Researcher: The target is the transcriptional regulator SlyA from Planctomycetia: MSNNSISNHSASSNIGVELLKHNFQSDAGYWVHVCAHRFELHMNALLADEGISYRQMQVLAWLAMEGDQSQADLSRCMGVEPPTVVSVIDRMERDGLIERKACPDDRRKRIISPTERALPVWERIIGCAKRINQRATKGLTKSEIATLRSLLERVHTNLEGD

The starting nanobody, numbered sequentially along its chain, is: QVQLQESGGGLVQAGGSLRLSCAASRSLLLIDSLNWYRQPPGMQRELVATITGDGDTSYADSVKGRFTISRDRARNTVYLQMNSLKPEDTGVYYCNARLGFFLLGPIRNYWGQGTQVTVSS

Here is the predicted structure of the unmutated complex.
Amino acid sequence: MSNNSISNHSASSNIGVELLKHNFQSDAGYWVHVCAHRFELHMNALLADEGISYRQMQVLAWLAMEGDQSQADLSRCMGVEPPTVVSVIDRMERDGLIERKACPDDRRKRIISPTERALPVWERIIGCAKRINQRATKGLTKSEIATLRSLLERVHTNLEGD
Amino acid sequence: QVQLQESGGGLVQAGGSLRLSCAASRSLLLIDSLNWYRQPPGMQRELVATITGDGDTSYADSVKGRFTISRDRARNTVYLQMNSLKPEDTGVYYCNARLGFFLLGPIRNYWGQGTQVTVSS
């Protein structure tokens, strides 16, 4: 059965995975996805070298974006289950990076706020992000980088909304 | 949560000037861009001016040379200076802040409620 790619290959090797071929490399979206994946891999590696977890970075970044938040809000923003966010917050509180405060409007809610000890960690996170971007844009001119940003912003705008 | 509040709109004669302000309820961190949009009567909202986190500015062709966007970081305020106003500049002006962080999910968009600008001939 297998030896006959041809006249007698009614169920032969020509049917297998070769039917699933397509060249995506001409699509801009392919390269957007590939680049995003590579950025994430490099960021995780640099954060690990600094002793910083990806989840700790996410907590600090969402606090910077949204301000002081509840654990439920952080779970929603981070897209992780509540037990996971509780574990990360407990570790960060133990390390003195964040503190829990009672919410003025609801004393059962805990509001998460960064401490001054978070600043050196944040600066290292920013340093990691800068290093990756410098590597990724090596050899590109200022004009090329500006064009790339503009084009990607237009692509993003086209995909916004329903 | 971030709240944006516009002010400085009103009625002005053609050729006049107005300065719009957009005050943020707290320091805006992780700025992708700060923007002014406008919605002329019966038309779709359109981008008027942008200032990026790095301070680069850009303008719609229809307002280049007449409008200037600027930012006061200490006051958490974005301004739109509008000179040589024309009746075509009439509309509701909206402040918009886009915030984002490297490798996080969606960009956060915050909008003000808008301020009316009416330019009479």

Modeller: Every structure and binding outcome here comes from computation rather than measurement.

Researcher: Is Leu103 to Phe, in the binder's CDR3, harmful or helpful?

Modeller: Neither, by the prediction. Leucine rests against target Phe39, Glu40 and Met43, with a backbone hydrogen bond to Tyr54. The ring trades Glu40 and Tyr54 for Met57 and Ala129, while binder Phe102 loses target Met43 and Ile132. Gains and losses seem to cancel, so the starting design remains the running best.

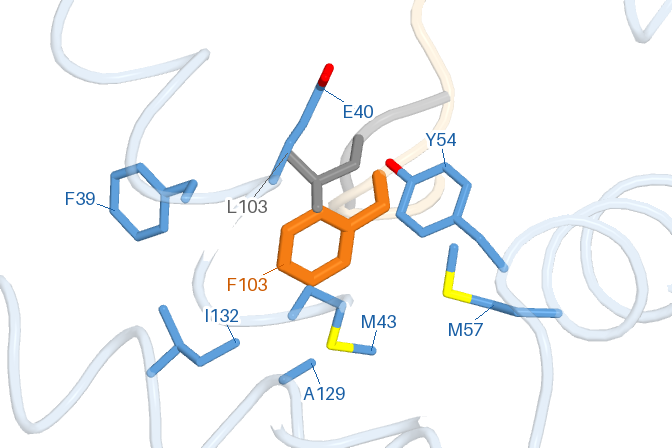
Leu103 to Phe near target Phe39, Met43 and Met57, with the old side chain gray, the new one orange and target residues blue. Here and below, any dashes link polar atoms that lie close in one sampled model; the description keeps to bonds found in a majority of the models.

Researcher: With Gly100 to Arg, also in CDR3, would you expect a stronger or weaker binder?

Modeller: Much weaker. Glycine only grazes target Met65, and the arginine candidate has no reliable placement. There may be too little room, or the loop may need glycine's flexibility.

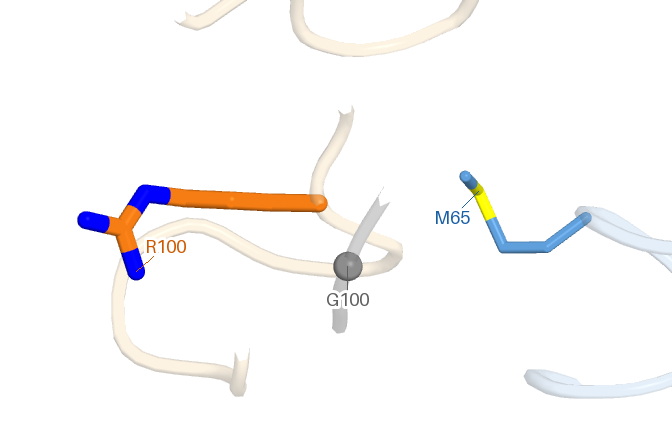
Gly100 to Arg beside target Met65.

Researcher: Rate Leu30 to Met in CDR1: helps, hurts or neutral?

Modeller: It hurts predicted binding badly. Leucine nestles against target Ala64, Met65 and Trp122, whereas methionine yields no convincing complex. Both are hydrophobic, so leucine's branched shape probably matters.

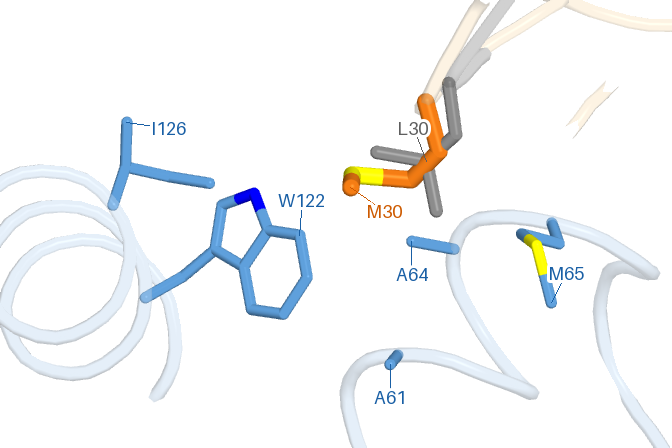
Leu30 to Met near target Ala64, Met65 and Trp122.

Researcher: Is the CDR3 candidate Phe102 to Arg worse at binding than the running best?

Modeller: Yes, it is predicted to be far worse. The ring lies on target Phe39, Met43, Ala129 and Ile132, and with arginine the binding geometry becomes uncertain. That oily patch likely offers little to compensate a buried charge.

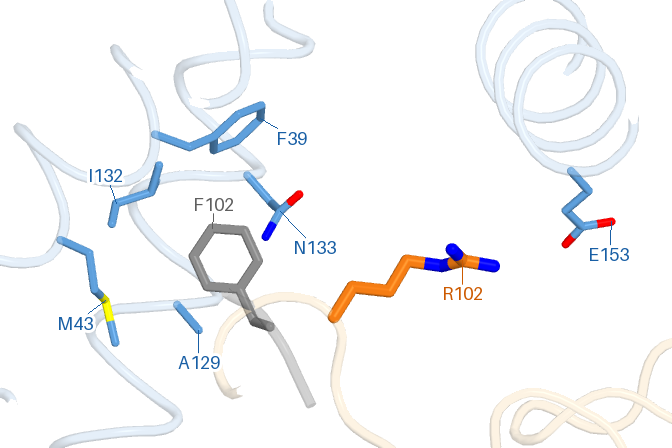
Phe102 to Arg, laid onto the earlier design's pose, near target Phe39, Met43, Ala129 and Ile132.

Researcher: What's the binding verdict on Asp54 to Gln in CDR2?

Modeller: Indifferent, with no real change predicted. Neither side chain keeps in touch with the target here, so removing the charge seems to matter little. Aspartate stays.

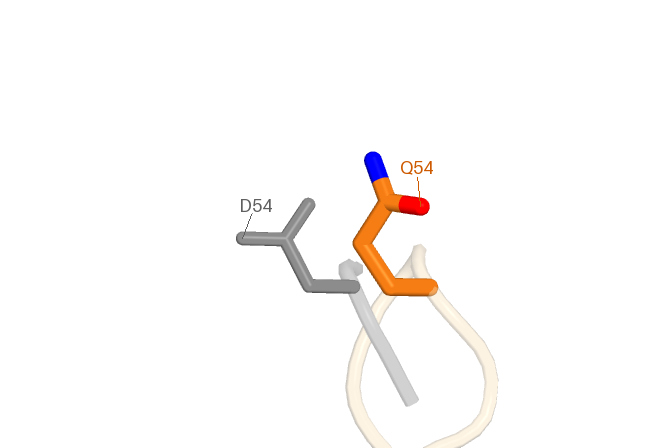
Asp54 to Gln, with no target residue near enough to draw.

Researcher: Is it correct to say that Leu103 to Arg outperforms the running best?

Modeller: Incorrect; it is predicted to underperform severely. Leucine's packing around target Phe39 and Met43 gives way to an unsettled complex. Since phenylalanine is tolerated, the likely problem is charge in a hydrophobic site, even with target Glu40 nearby.

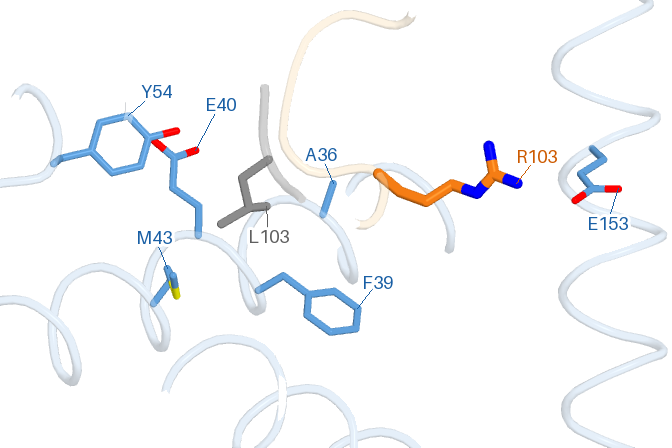
Leu103 to Arg, laid onto the earlier design's pose, near target Phe39, Glu40, Met43 and Tyr54.

Researcher: Is Pro106 to Met in CDR3 harmful or helpful?

Modeller: Helpful, the prediction suggests. Proline merely brushes target Met65, while methionine settles against target Trp62. A flexible, sulfur-containing side chain suits an aromatic surface, which may explain the gain. This becomes the running best.

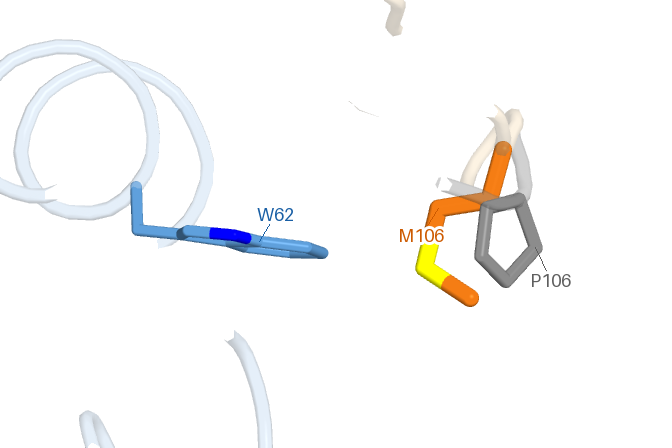
Pro106 to Met beside target Trp62.

Researcher: Would Phe101 to His, in the same loop, make a stronger or weaker binder?

Modeller: A much weaker one, as modelled. Phenylalanine fits among target Met57, Ala61 and Trp122, but the histidine candidate finds no dependable position. Its smaller, polar ring is probably a poor match for that nonpolar pocket.

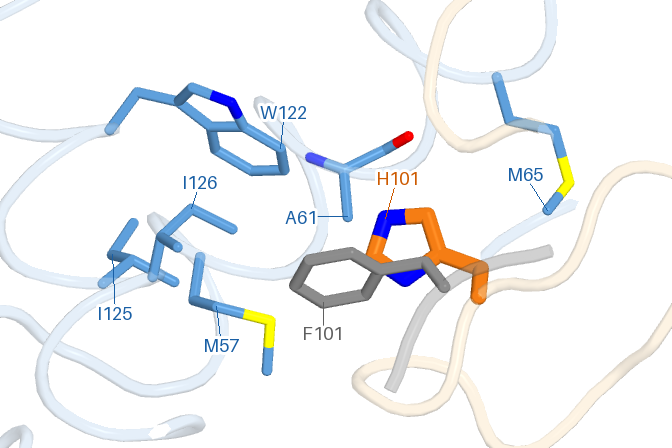
Phe101 to His near target Met57, Ala61 and Trp122.

Researcher: How do you rate Arg26 to Asn in CDR1?

Modeller: It hurts predicted binding. Arginine hydrogen-bonds to the target backbone at Ala64 and Met65, where a helix is ending. Asparagine bonds to the Glu66 backbone instead. Exposed carbonyls at a helix end plausibly prefer the long, positive donor, so arginine stays.

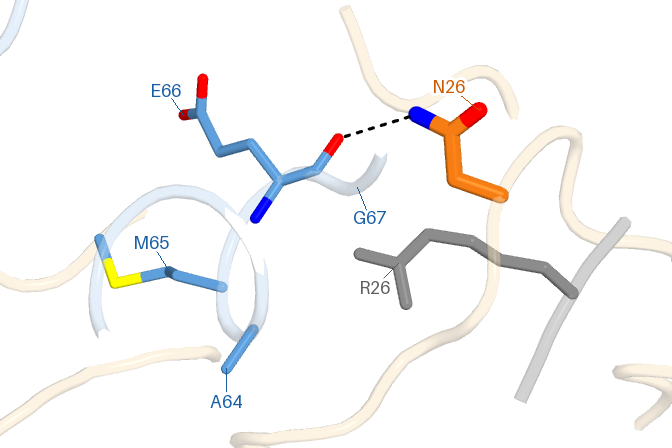
Arg26 to Asn near target Ala64, Met65, Glu66 and Gly67.

Researcher: Is a candidate combining Thr57 to Ile in CDR2 with Leu103 to Phe worse than the running best?

Modeller: No, it is predicted to be better, and both mutations carry forward. Binder position 57 makes no lasting contact either way. Phe103 keeps target Phe39 and Met43, gives up Tyr54 and reaches Met57 and Ala129, while binder Phe102 again loses target Met43 and Ile132. Much the same exchange was neutral earlier, so this candidate alone cannot assign the credit.

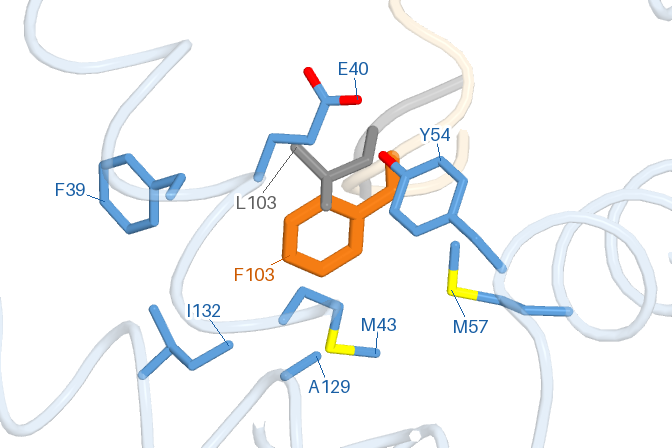
Leu103 to Phe near target Phe39, Met43, Met57 and Ala129.

Researcher: What's the verdict on Arg108 to Tyr together with Tyr110 to Asn, both in CDR3?

Modeller: Unfavorable, with far weaker binding predicted. Arg108 lies along target Trp62 and Met65 and forms a salt bridge with Glu66, which Tyr110 also hydrogen-bonds. The candidate has no credible docked arrangement. Losing that hold on Glu66 is a plausible cause, though neither mutation can be blamed individually.

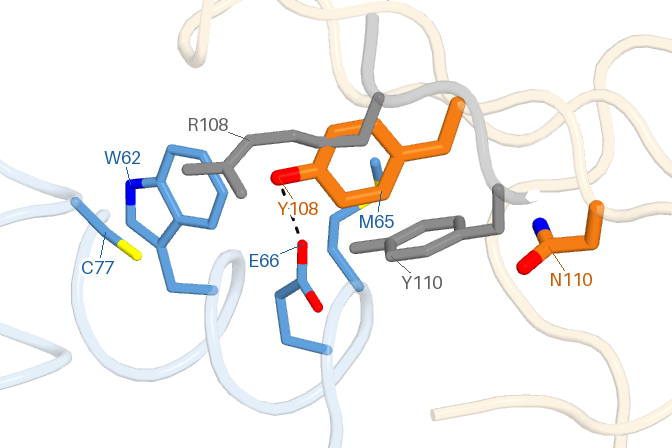
Arg108 to Tyr and Tyr110 to Asn near target Trp62, Met65 and Glu66.

Researcher: Is it correct that Leu30 to Met, made on the current running best, outperforms it?

Modeller: Incorrect; it falls far short in the prediction. Methionine retains leucine's partners, target Ala64, Met65 and Trp122, and adds Ala61, but binder Leu104 loses target Gln58. The longer chain may disturb neighboring packing, which again points to shape.

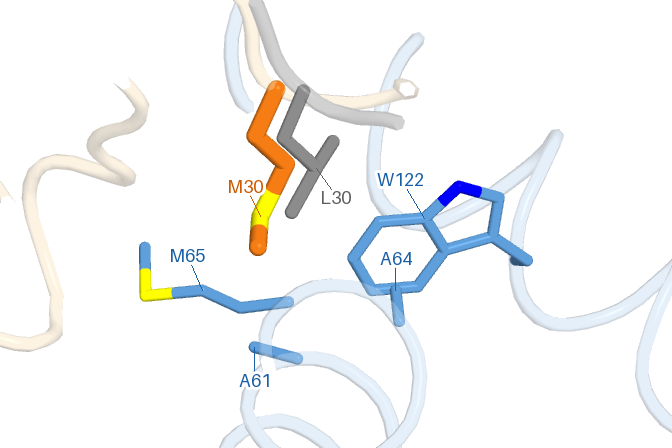
Leu30 to Met near target Ala61, Ala64, Met65 and Trp122.

Researcher: Is Ile31 to Val in CDR1 harmful or helpful?

Modeller: Harmful, going by the prediction. Neither residue has a persistent target contact, so the interface doesn't explain it. Isoleucine might support the binder's own loops.

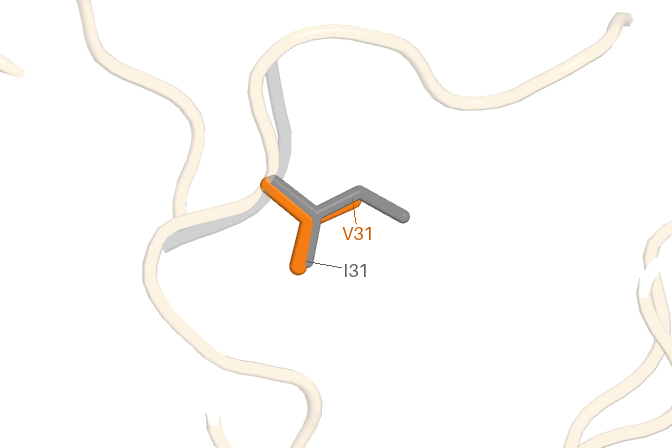
Ile31 to Val, with no target residue near enough to draw.

Researcher: Would you call Phe101 to Trp a stronger or weaker binder?

Modeller: Far weaker, as computed. Tryptophan keeps target Met57, Ala61 and Trp122 and extends to Met43, Ile125 and Ala129, and binder Leu30 gains target Ala61. However, binder Arg98 loses its salt bridge to target Glu160, and binder Leu104 loses target Gln58. The bulkier ring seems to shift the binder. Taken with histidine, this suggests a pocket selective for both size and polarity.

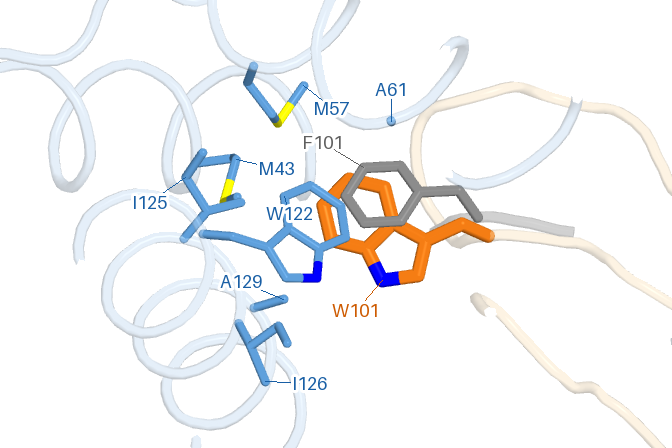
Phe101 to Trp near target Met43, Met57, Ala61, Trp122 and Ile125.

Researcher: Rate Arg98 to Tyr plus Arg108 to Lys in CDR3: helps, hurts or neutral?

Modeller: The pair hurts predicted binding greatly. These arginines form salt bridges with target Glu160 and Glu66, respectively, and without them no trustworthy complex emerges. Tyrosine removes a charge, while lysine lacks arginine's flat, hydrogen-bonding tip. Either or both could be responsible.

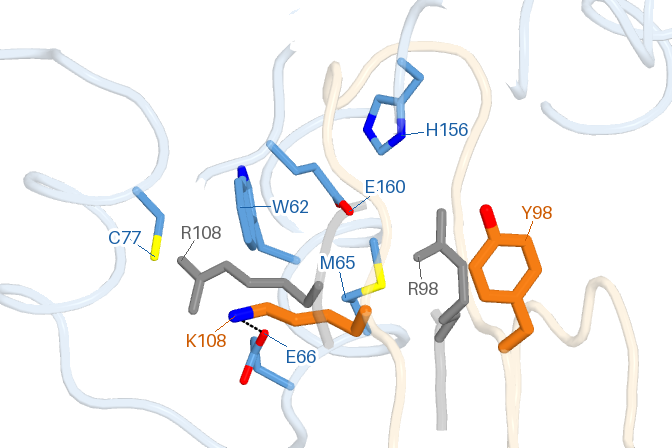
Arg98 to Tyr and Arg108 to Lys near target Trp62, Glu66 and Glu160.

Researcher: Is Phe103 back to Leu worse than the running best?

Modeller: Yes, it is predicted to be worse. Leucine keeps target Phe39 and Met43 and recovers the backbone hydrogen bond to Tyr54, but loses Met57 and Ala129. So phenylalanine contributes in this background, probably by filling the site better, and it stays. The effect of binder Ile57 remains unresolved.

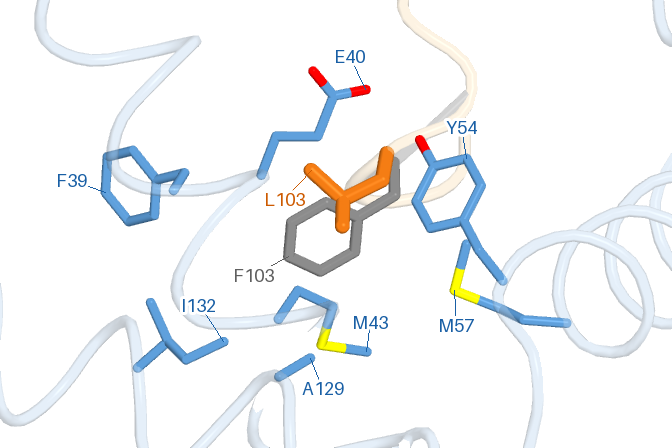
Phe103 to Leu near target Phe39, Met43, Tyr54, Met57 and Ala129.

Researcher: What's the binding verdict on Phe102 to Pro?

Modeller: Favorable, with stronger binding predicted, so it is kept. Phe102 by now leans on target Phe39 and Asn133, while proline has no stable contact. Elsewhere, binder Asp54 gains a salt bridge to target Arg149, and binder Phe103 exchanges target Ala129 for Tyr54. Proline may set the loop in a better shape. The ring is apparently dispensable here, so arginine's earlier result more likely reflects what it introduces.

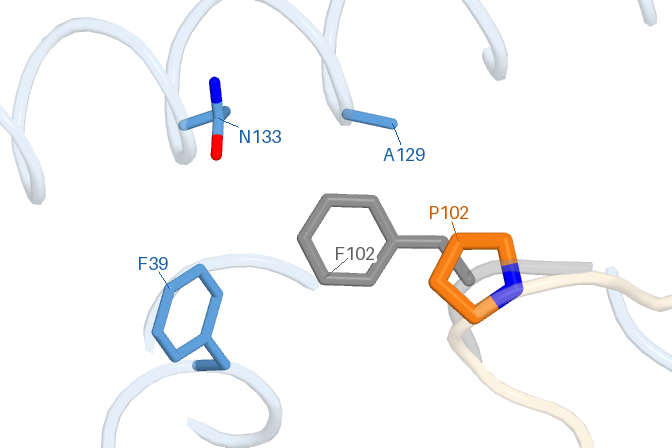
Phe102 to Pro near target Phe39, Ala129 and Asn133.

Researcher: Which design comes out best overall?

Modeller: That last candidate, carrying Thr57 to Ile, Phe102 to Pro, Leu103 to Phe and Pro106 to Met. It has a confidently modelled interface and is predicted to bind far better than the start: QVQLQESGGGLVQAGGSLRLSCAASRSLLLIDSLNWYRQPPGMQRELVATITGDGDISYADSVKGRFTISRDRARNTVYLQMNSLKPEDTGVYYCNARLGFPFLGMIRNYWGQGTQVTVSS

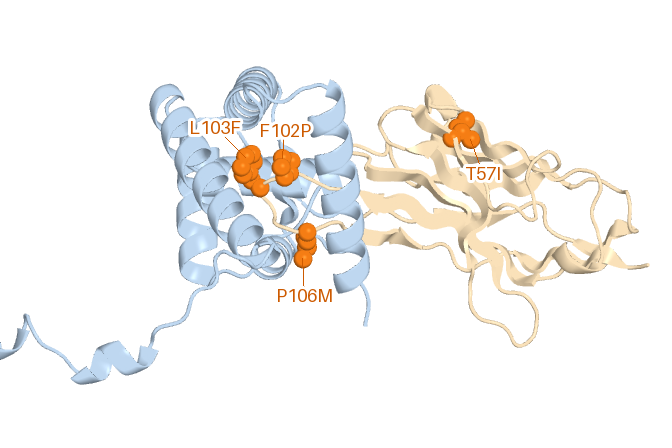
The whole final complex, with the target pale blue, the binder pale orange and side chains that differ from the start as orange spheres.

Researcher: What does this target want from a binder?

Modeller: The predictions favor closely fitted hydrophobic side chains on its helices. Binder Phe101 suits the pocket at target Met57, Ala61 and Trp122, and binder Phe103 suits the patch around target Phe39 and Met43. Binder Leu30 covers target Ala64, Met65 and Trp122, while binder Leu104 and Met106 meet target Trp62. Glycine at 100, proline at 102 and isoleucine at 31 are favored too, perhaps for loop shape.

Around that core, they favor complementary polar groups: binder Arg26 at the target's helix end, binder Arg108 and Tyr110 at target Glu66, binder Arg98 at target Glu160, and binder Asp54 at target Arg149, although several of these are never varied alone. They disfavor arginine at binder positions 100, 102 and 103, a polar or oversized ring at 101, and methionine at 30. Touching more of the target is no advantage when the existing fit suffers.